# Designing a minibinder for an oily patch ringed with charges

The site on this target, a peptidoglycan binding-like domain-containing protein from Monoglobus, poses a problem of mixed chemistry. Methionine, phenylalanine and valine side chains form an oily helical surface, but arginines and aspartate-rich loops sit right beside them. A binder has to cover the nonpolar part without stranding the charged and polar groups around it.

Target sequence: MWSINDDMRNIFELQVMLRELNRTLGIRLINPDGIFDHETTEAVTQVQKIAGIEPPNGEVDLLTWNEIVSLFRG

Starting binder, a helical protein of 77 residues: MAEELRREVREALEEGDPRGAILLAFMYAGAVYEGDKSEEEIEREAEEMAEYYEDWSDEEVRENVRRMLEKVDRRLQ

Every structure and binding effect described here was computed, and none was measured. A script chose the mutations and applied them to the working design, the highest-ranking sequence at that point. Mutations always refer to the binder.

## F26Y + Y52I

The first design, F26Y + Y52I, ranked far lower than the start. F26, in binder helix 2, lay against the target's M8, F12 and D33. Tyrosine kept those neighbors and added a hydrogen bond to the backbone of target P32. In helix 3, however, Y52 had spanned target F12, V16 and P32, and isoleucine reached only F12. The lost coverage may have outweighed the new bond, though either mutation could be responsible.

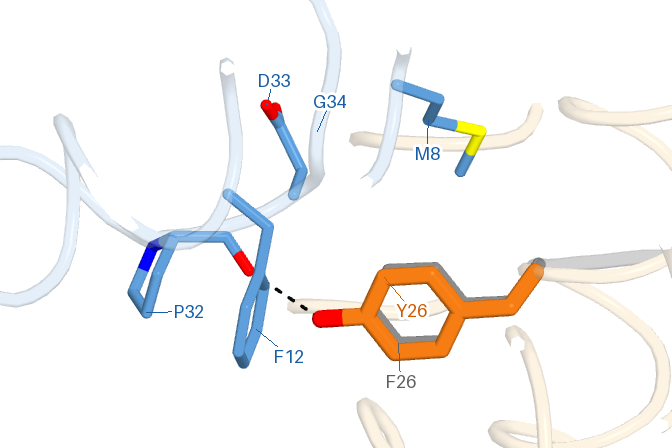
F26Y beside target M8, F12, P32 and D33, with the old side chain in gray, the new one in orange and target residues in blue. Each close-up shows one of several predicted models, with close polar atoms joined by dashes; the text counts only contacts that most of the models share.

## G30L

G30L was predicted to strengthen binding. Glycine, in helix 2, had hardly reached target M8, whereas leucine settled against it. Binder Y33 also gained contact with M8, while F26 gave it up. Leucine probably filled a space beside the methionine, and it suits a helix better than glycine does. This became the working design.

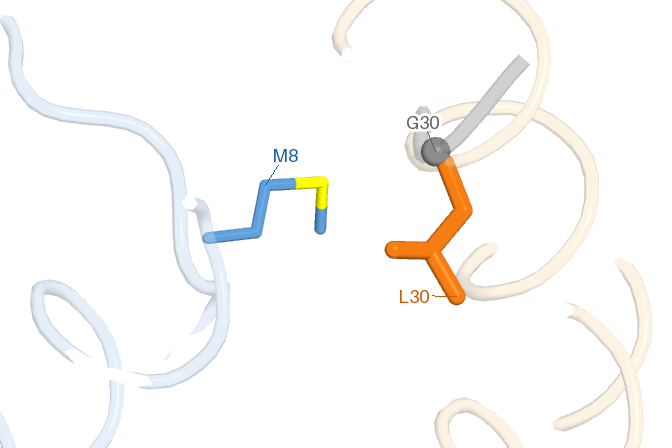
G30L next to target M8.

## F26I

With F26I, the design ranked lower. The phenylalanine ring had rested against target F12 and D33, but isoleucine reached neither and only grazed M8. A shorter, branched side chain apparently could not stand in for the broad ring.

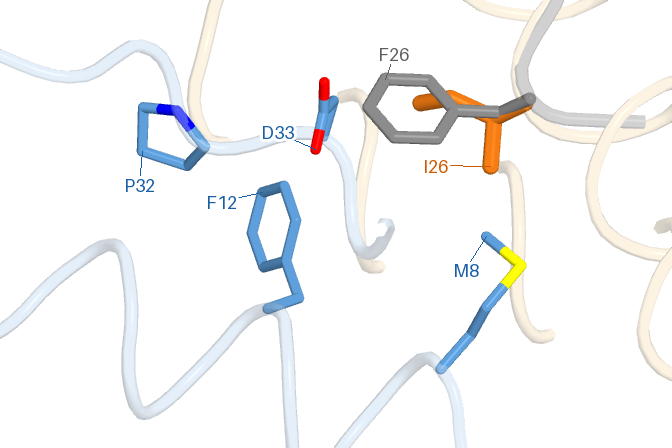
F26I with target M8, F12, P32 and D33.

## E45Q + M49V

The predicted effect of E45Q + M49V, both in helix 3, was negative. Position 45 made only glancing contact with target R9 before and after. M49 had bridged target M8 and F12, while valine touched F12 alone, which makes the shortened side chain the likelier cause.

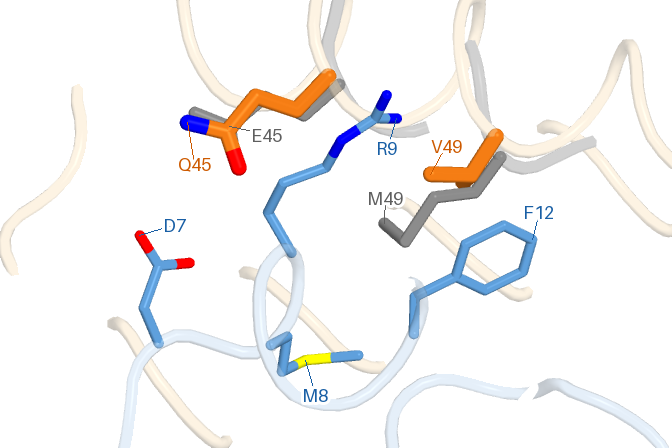
E45Q and M49V near target D7, M8, R9 and F12.

## Y53Q + K71F

Y53Q + K71F was expected to reduce affinity sharply. In helix 3, glutamine kept Y53's hydrogen bond to the target P32 backbone but lost its close fit against the proline. In helix 4, phenylalanine preserved K71's contact with target I35 while giving up salt bridges to D33, D37 and E39. Binder R67 stepped in at D33 and D37, seemingly without making up for the combined losses.

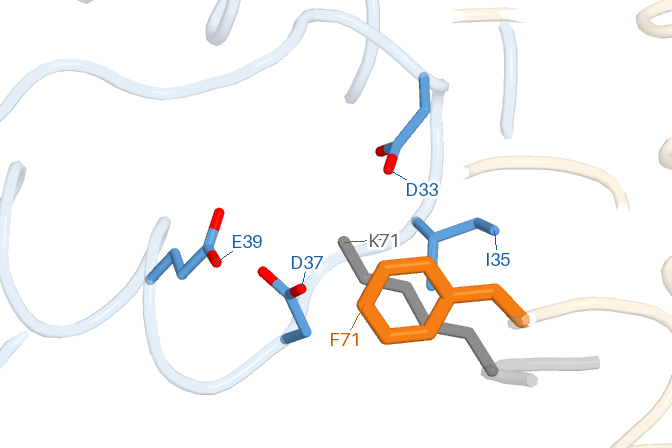
K71F facing target D33, I35, D37 and E39.

## E34Q + N64Q

E34Q + N64Q ranked higher. E34, in a binder loop, had held a negative charge close to target D7. Glutamine removed that repulsion, kept the contacts with D7 and M8, including the M8 backbone hydrogen bond, and added a bond to the D6 backbone. In helix 4, Q64 retained the asparagine's hydrogen bond to target N31 and fitted more closely against it. Either mutation could have helped, and both joined L30 in the working design.

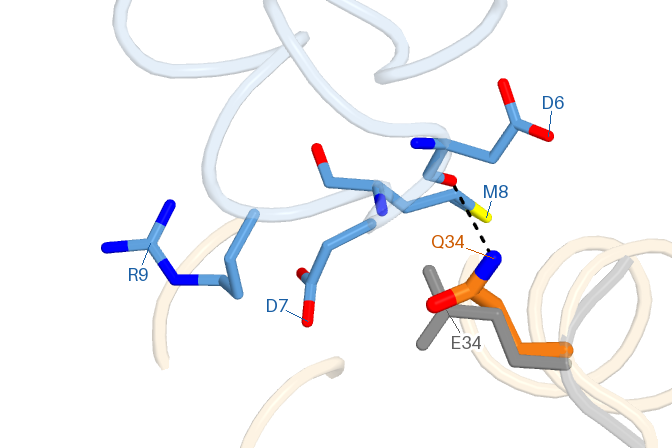
E34Q beside target D6, D7, M8 and R9.

## M49D

M49D was predicted to weaken binding. Methionine had stretched across target M8, R9 and F12, and aspartate met only F12. It formed no salt bridge with R9, so the mutation probably traded useful nonpolar contact for a poorly accommodated charge.

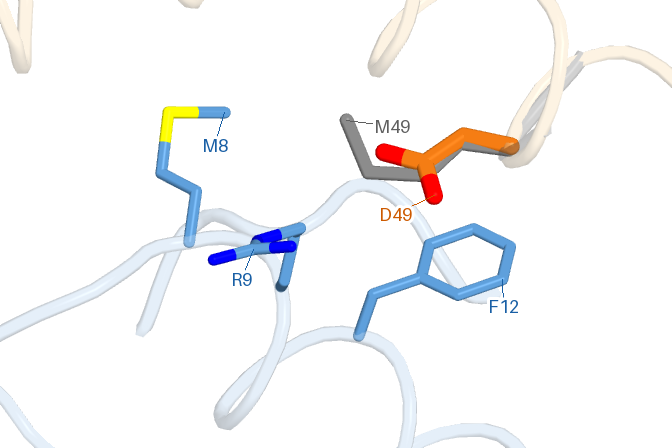
M49D with target M8, R9 and F12.

## L30G + Q34L

L30G + Q34L had a strongly negative predicted effect. Restoring glycine left position 30 scarcely in contact with target M8, and binder Y33 lost M8 as F26 regained it. Leucine at 34 still touched M8, but its side chain could not reproduce glutamine's hydrogen bonds to the D6 and M8 backbone. Both losses plausibly mattered.

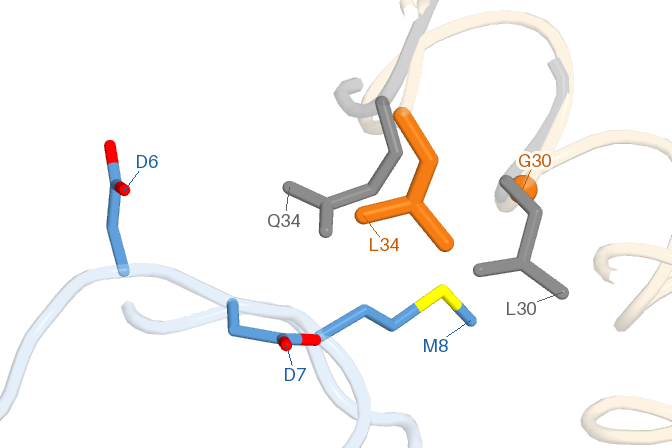
L30G and Q34L near target D6, D7 and M8.

## Q64H + M68Y

The design carrying Q64H + M68Y ranked lower. Histidine preserved the hydrogen bond to target N31. Tyrosine, also in helix 4, kept M68's contact with target D33, bonded to its backbone and reached I35. Elsewhere, binder M49 slipped off M8 and Y53 fitted less closely against P32, so the local gains may have come at the expense of helix 3.

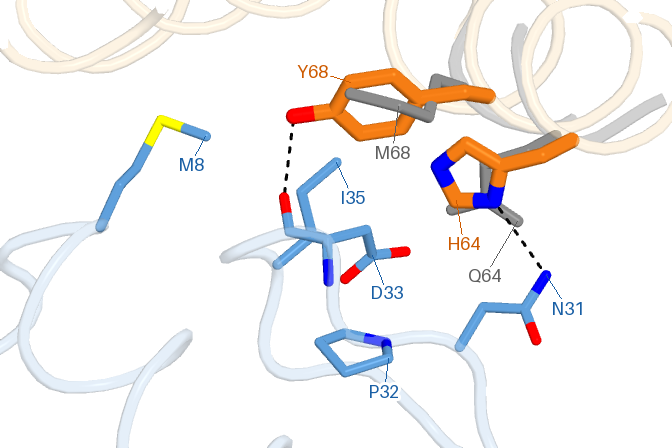
Q64H and M68Y among target M8, N31, P32, D33 and I35.

## K37R + M68F

K37R + M68F was predicted to weaken binding considerably. In the binder loop, arginine maintained K37's salt bridge with target D7 but brought positive charge near target R9. Phenylalanine at 68 added contact with I35, and binder Y53 again lost its close fit on P32. Repulsion, ring bulk or both could account for the result.

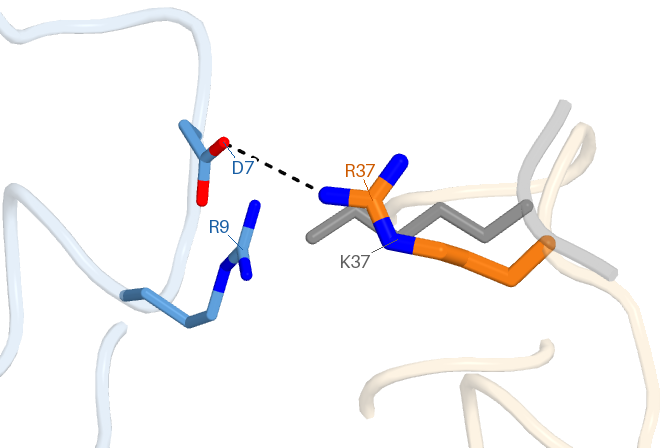
K37R with target D7 and R9.

## Y33D

Y33D was expected to reduce affinity. The binder's tyrosine, in helix 2, had covered target M8 and I35, whereas aspartate merely brushed D6. Uncovering those nonpolar side chains was the likely cost, and an acid is an awkward neighbor for that acidic loop.

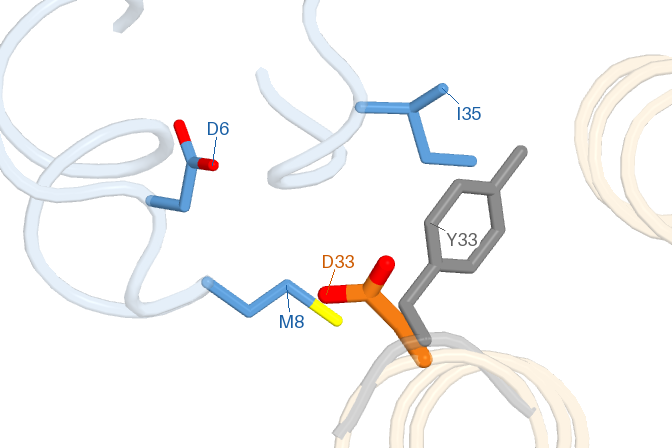
Y33D near target D6, M8 and I35.

## E48D

E48D left the ranking essentially unchanged. Glutamate in helix 3 had formed a salt bridge with target R9, which the shorter aspartate could hardly reach. That ion pair seemed to contribute little, as is common when water competes for the charges. The working design kept E48.

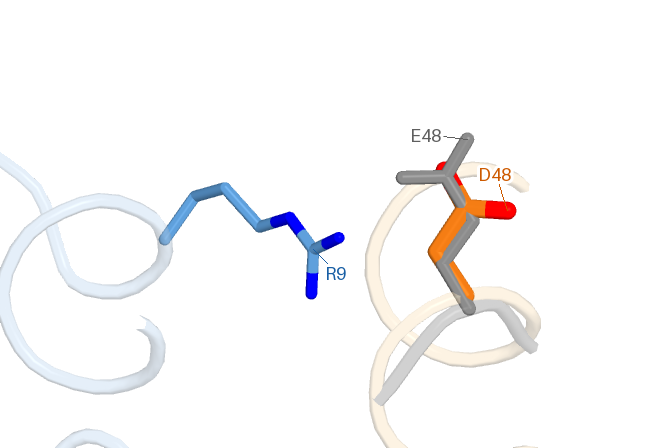
E48D opposite target R9.

## Y53D

Y53D ranked much lower. Tyrosine had both leaned on target P32 and hydrogen-bonded to its backbone, while aspartate made no lasting contact with the target. Binder Q64 also left N31 for the P32 backbone. This single mutation suggested that Y53 helps organize the interface along that target loop.

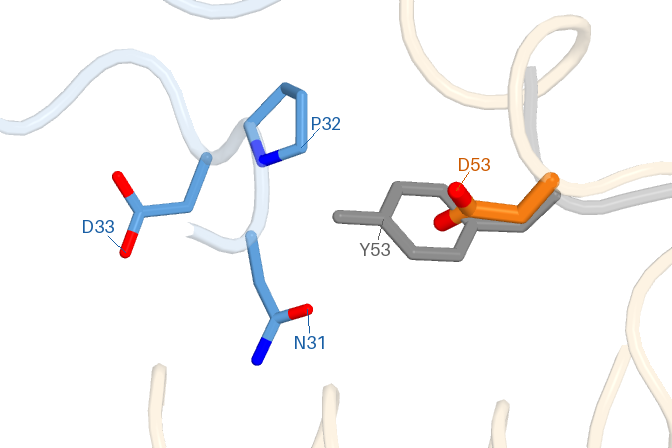
Y53D beside target N31, P32 and D33.

## Y53F + Q64Y

For Y53F + Q64Y, the predicted effect was strongly negative. Without the hydroxyl, the ring at 53 lost its bond to target P32 and contacted F12 instead. Y64 bonded to the P32 backbone and lay along N31, P32 and D33, but the hydrogen bond to N31 disappeared. Moving the P32 bond to another binder residue apparently did not replace the original arrangement.

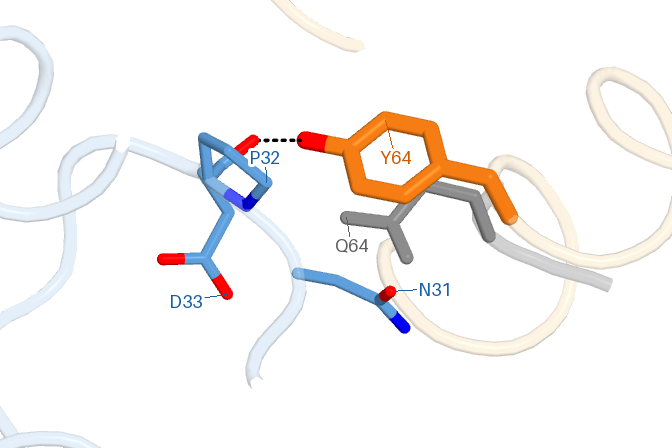
Q64Y, from the design with Y53F, with target N31, P32 and D33.

## M49E + Q64M

M49E + Q64M was expected to reduce affinity. Like aspartate before it, glutamate at 49 kept only target F12, losing M8 and R9. Methionine at 64 touched target N31 and D33 but could not supply glutamine's hydrogen bond. Each position had probably received the wrong polarity, though their effects could not be separated.

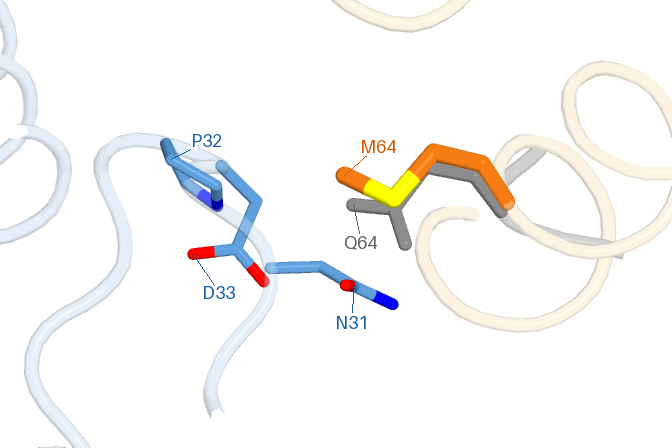
Q64M near target N31, P32 and D33.

## Q64Y

On its own, Q64Y ranked far lower. Tyrosine again exchanged the hydrogen bond to target N31 for one to the P32 backbone, and binder W56, in a loop, lost contact with target R19 and N31. The large ring may have crowded this edge. Since Q64Y alone caused a large drop, the earlier pairing revealed little about Y53F.

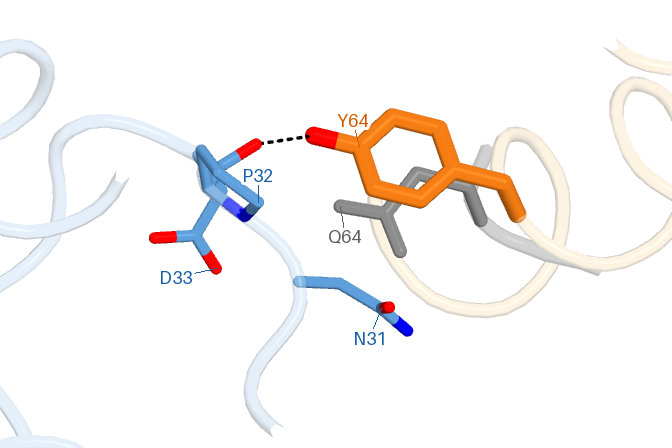
Q64Y beside target N31, P32 and D33.

## F26Y + M49P

F26Y + M49P was predicted to weaken binding substantially. Y26 kept target F12 and D33 and gained contact with M8, including a backbone hydrogen bond. Proline at 49 lost M8 and R9, and it also tends to distort a helix from within. That makes proline a natural suspect, although F26Y was never tried alone and both designs containing it fell far behind.

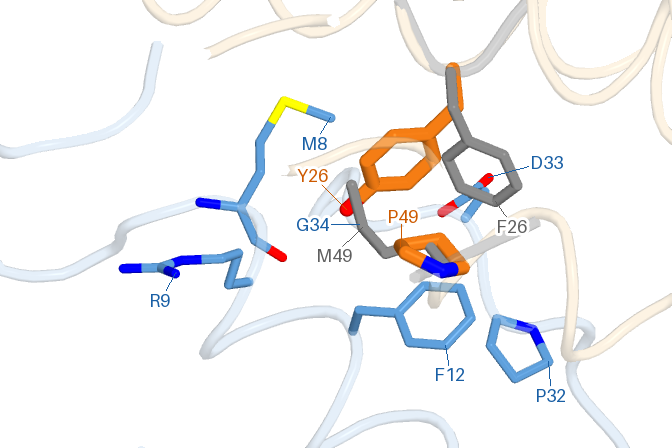
F26Y and M49P with target M8, R9, F12, P32 and D33.

## E45I + Y53R

The combination E45I + Y53R ranked much lower. Isoleucine kept E45's contact with target R9 and removed a like charge near D7, which looked harmless. Arginine at 53 found no stable partner, forfeiting tyrosine's hold on target P32. The resemblance to Y53D pointed to position 53 as the probable cause.

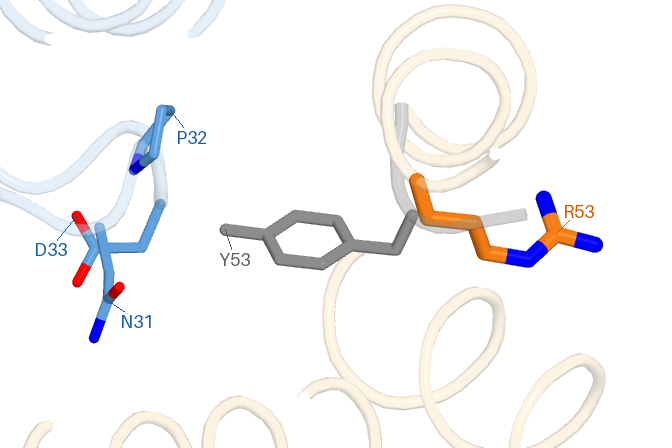
Y53R near target N31, P32 and D33.

## L30A + K37L

L30A + K37L had a negative predicted effect. Alanine was too short to do more than skim target M8, and binder Y33 lost M8 too, as it had with glycine at 30. Leucine at 37 gave up the salt bridge to target D7 and gained nothing in return. Either loss could have contributed.

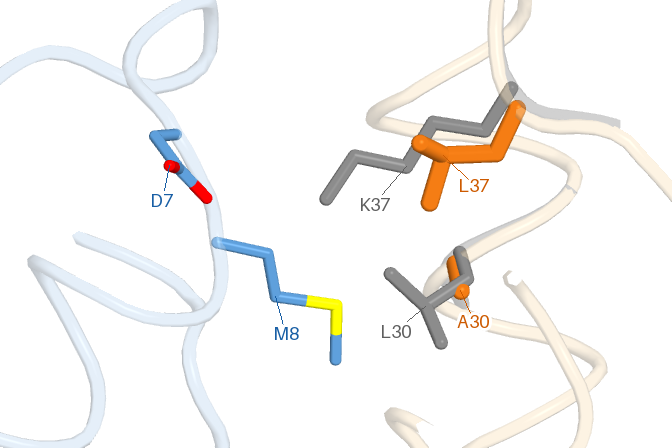
L30A and K37L with target D7 and M8.

## G30L + E34Q + N64Q

The best design overall carried G30L + E34Q + N64Q. It ranked far higher than the start, and its interface was predicted with confidence.

Final binder sequence: MAEELRREVREALEEGDPRGAILLAFMYALAVYQGDKSEEEIEREAEEMAEYYEDWSDEEVREQVRRMLEKVDRRLQ

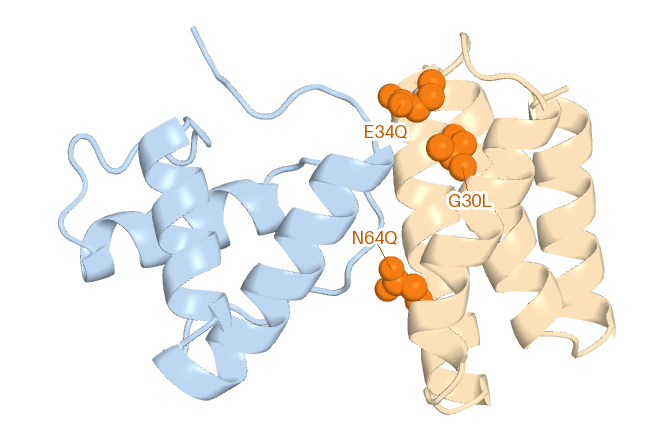
The final complex, with the target in pale blue, the binder in pale orange and side chains that differ from the start as orange spheres.

## What this target wants from a binder

The predictions favor thorough nonpolar coverage of target M8 and F12: leucine at binder position 30, a long, uncharged methionine at 49, and aromatic rings at 26 and 33. Y52 extends that cover to target V16 and P32, although it was changed only in a pair.

Along the target's loops, they favor well-placed hydrogen bonds. Tyrosine at binder position 53 offers both a ring for P32 and a hydroxyl for its backbone. Glutamine at 34 meets the D6 and M8 backbone without repelling D7, and glutamine at 64 engages N31, though these two were introduced together.

Among the charges, the preferred design keeps binder K71 facing target D33, D37 and E39, and K37 facing D7, on evidence from paired mutations only. The salt bridge from binder E48 appears dispensable.

The predictions argue against shortening the side chains over the oily patch, placing acids at binder positions 33, 49 or 53, and putting tyrosine at 64. Rings at 68 also merit caution. Added contacts repeatedly came with a lower rank, so each is best judged alongside what its neighbors lose.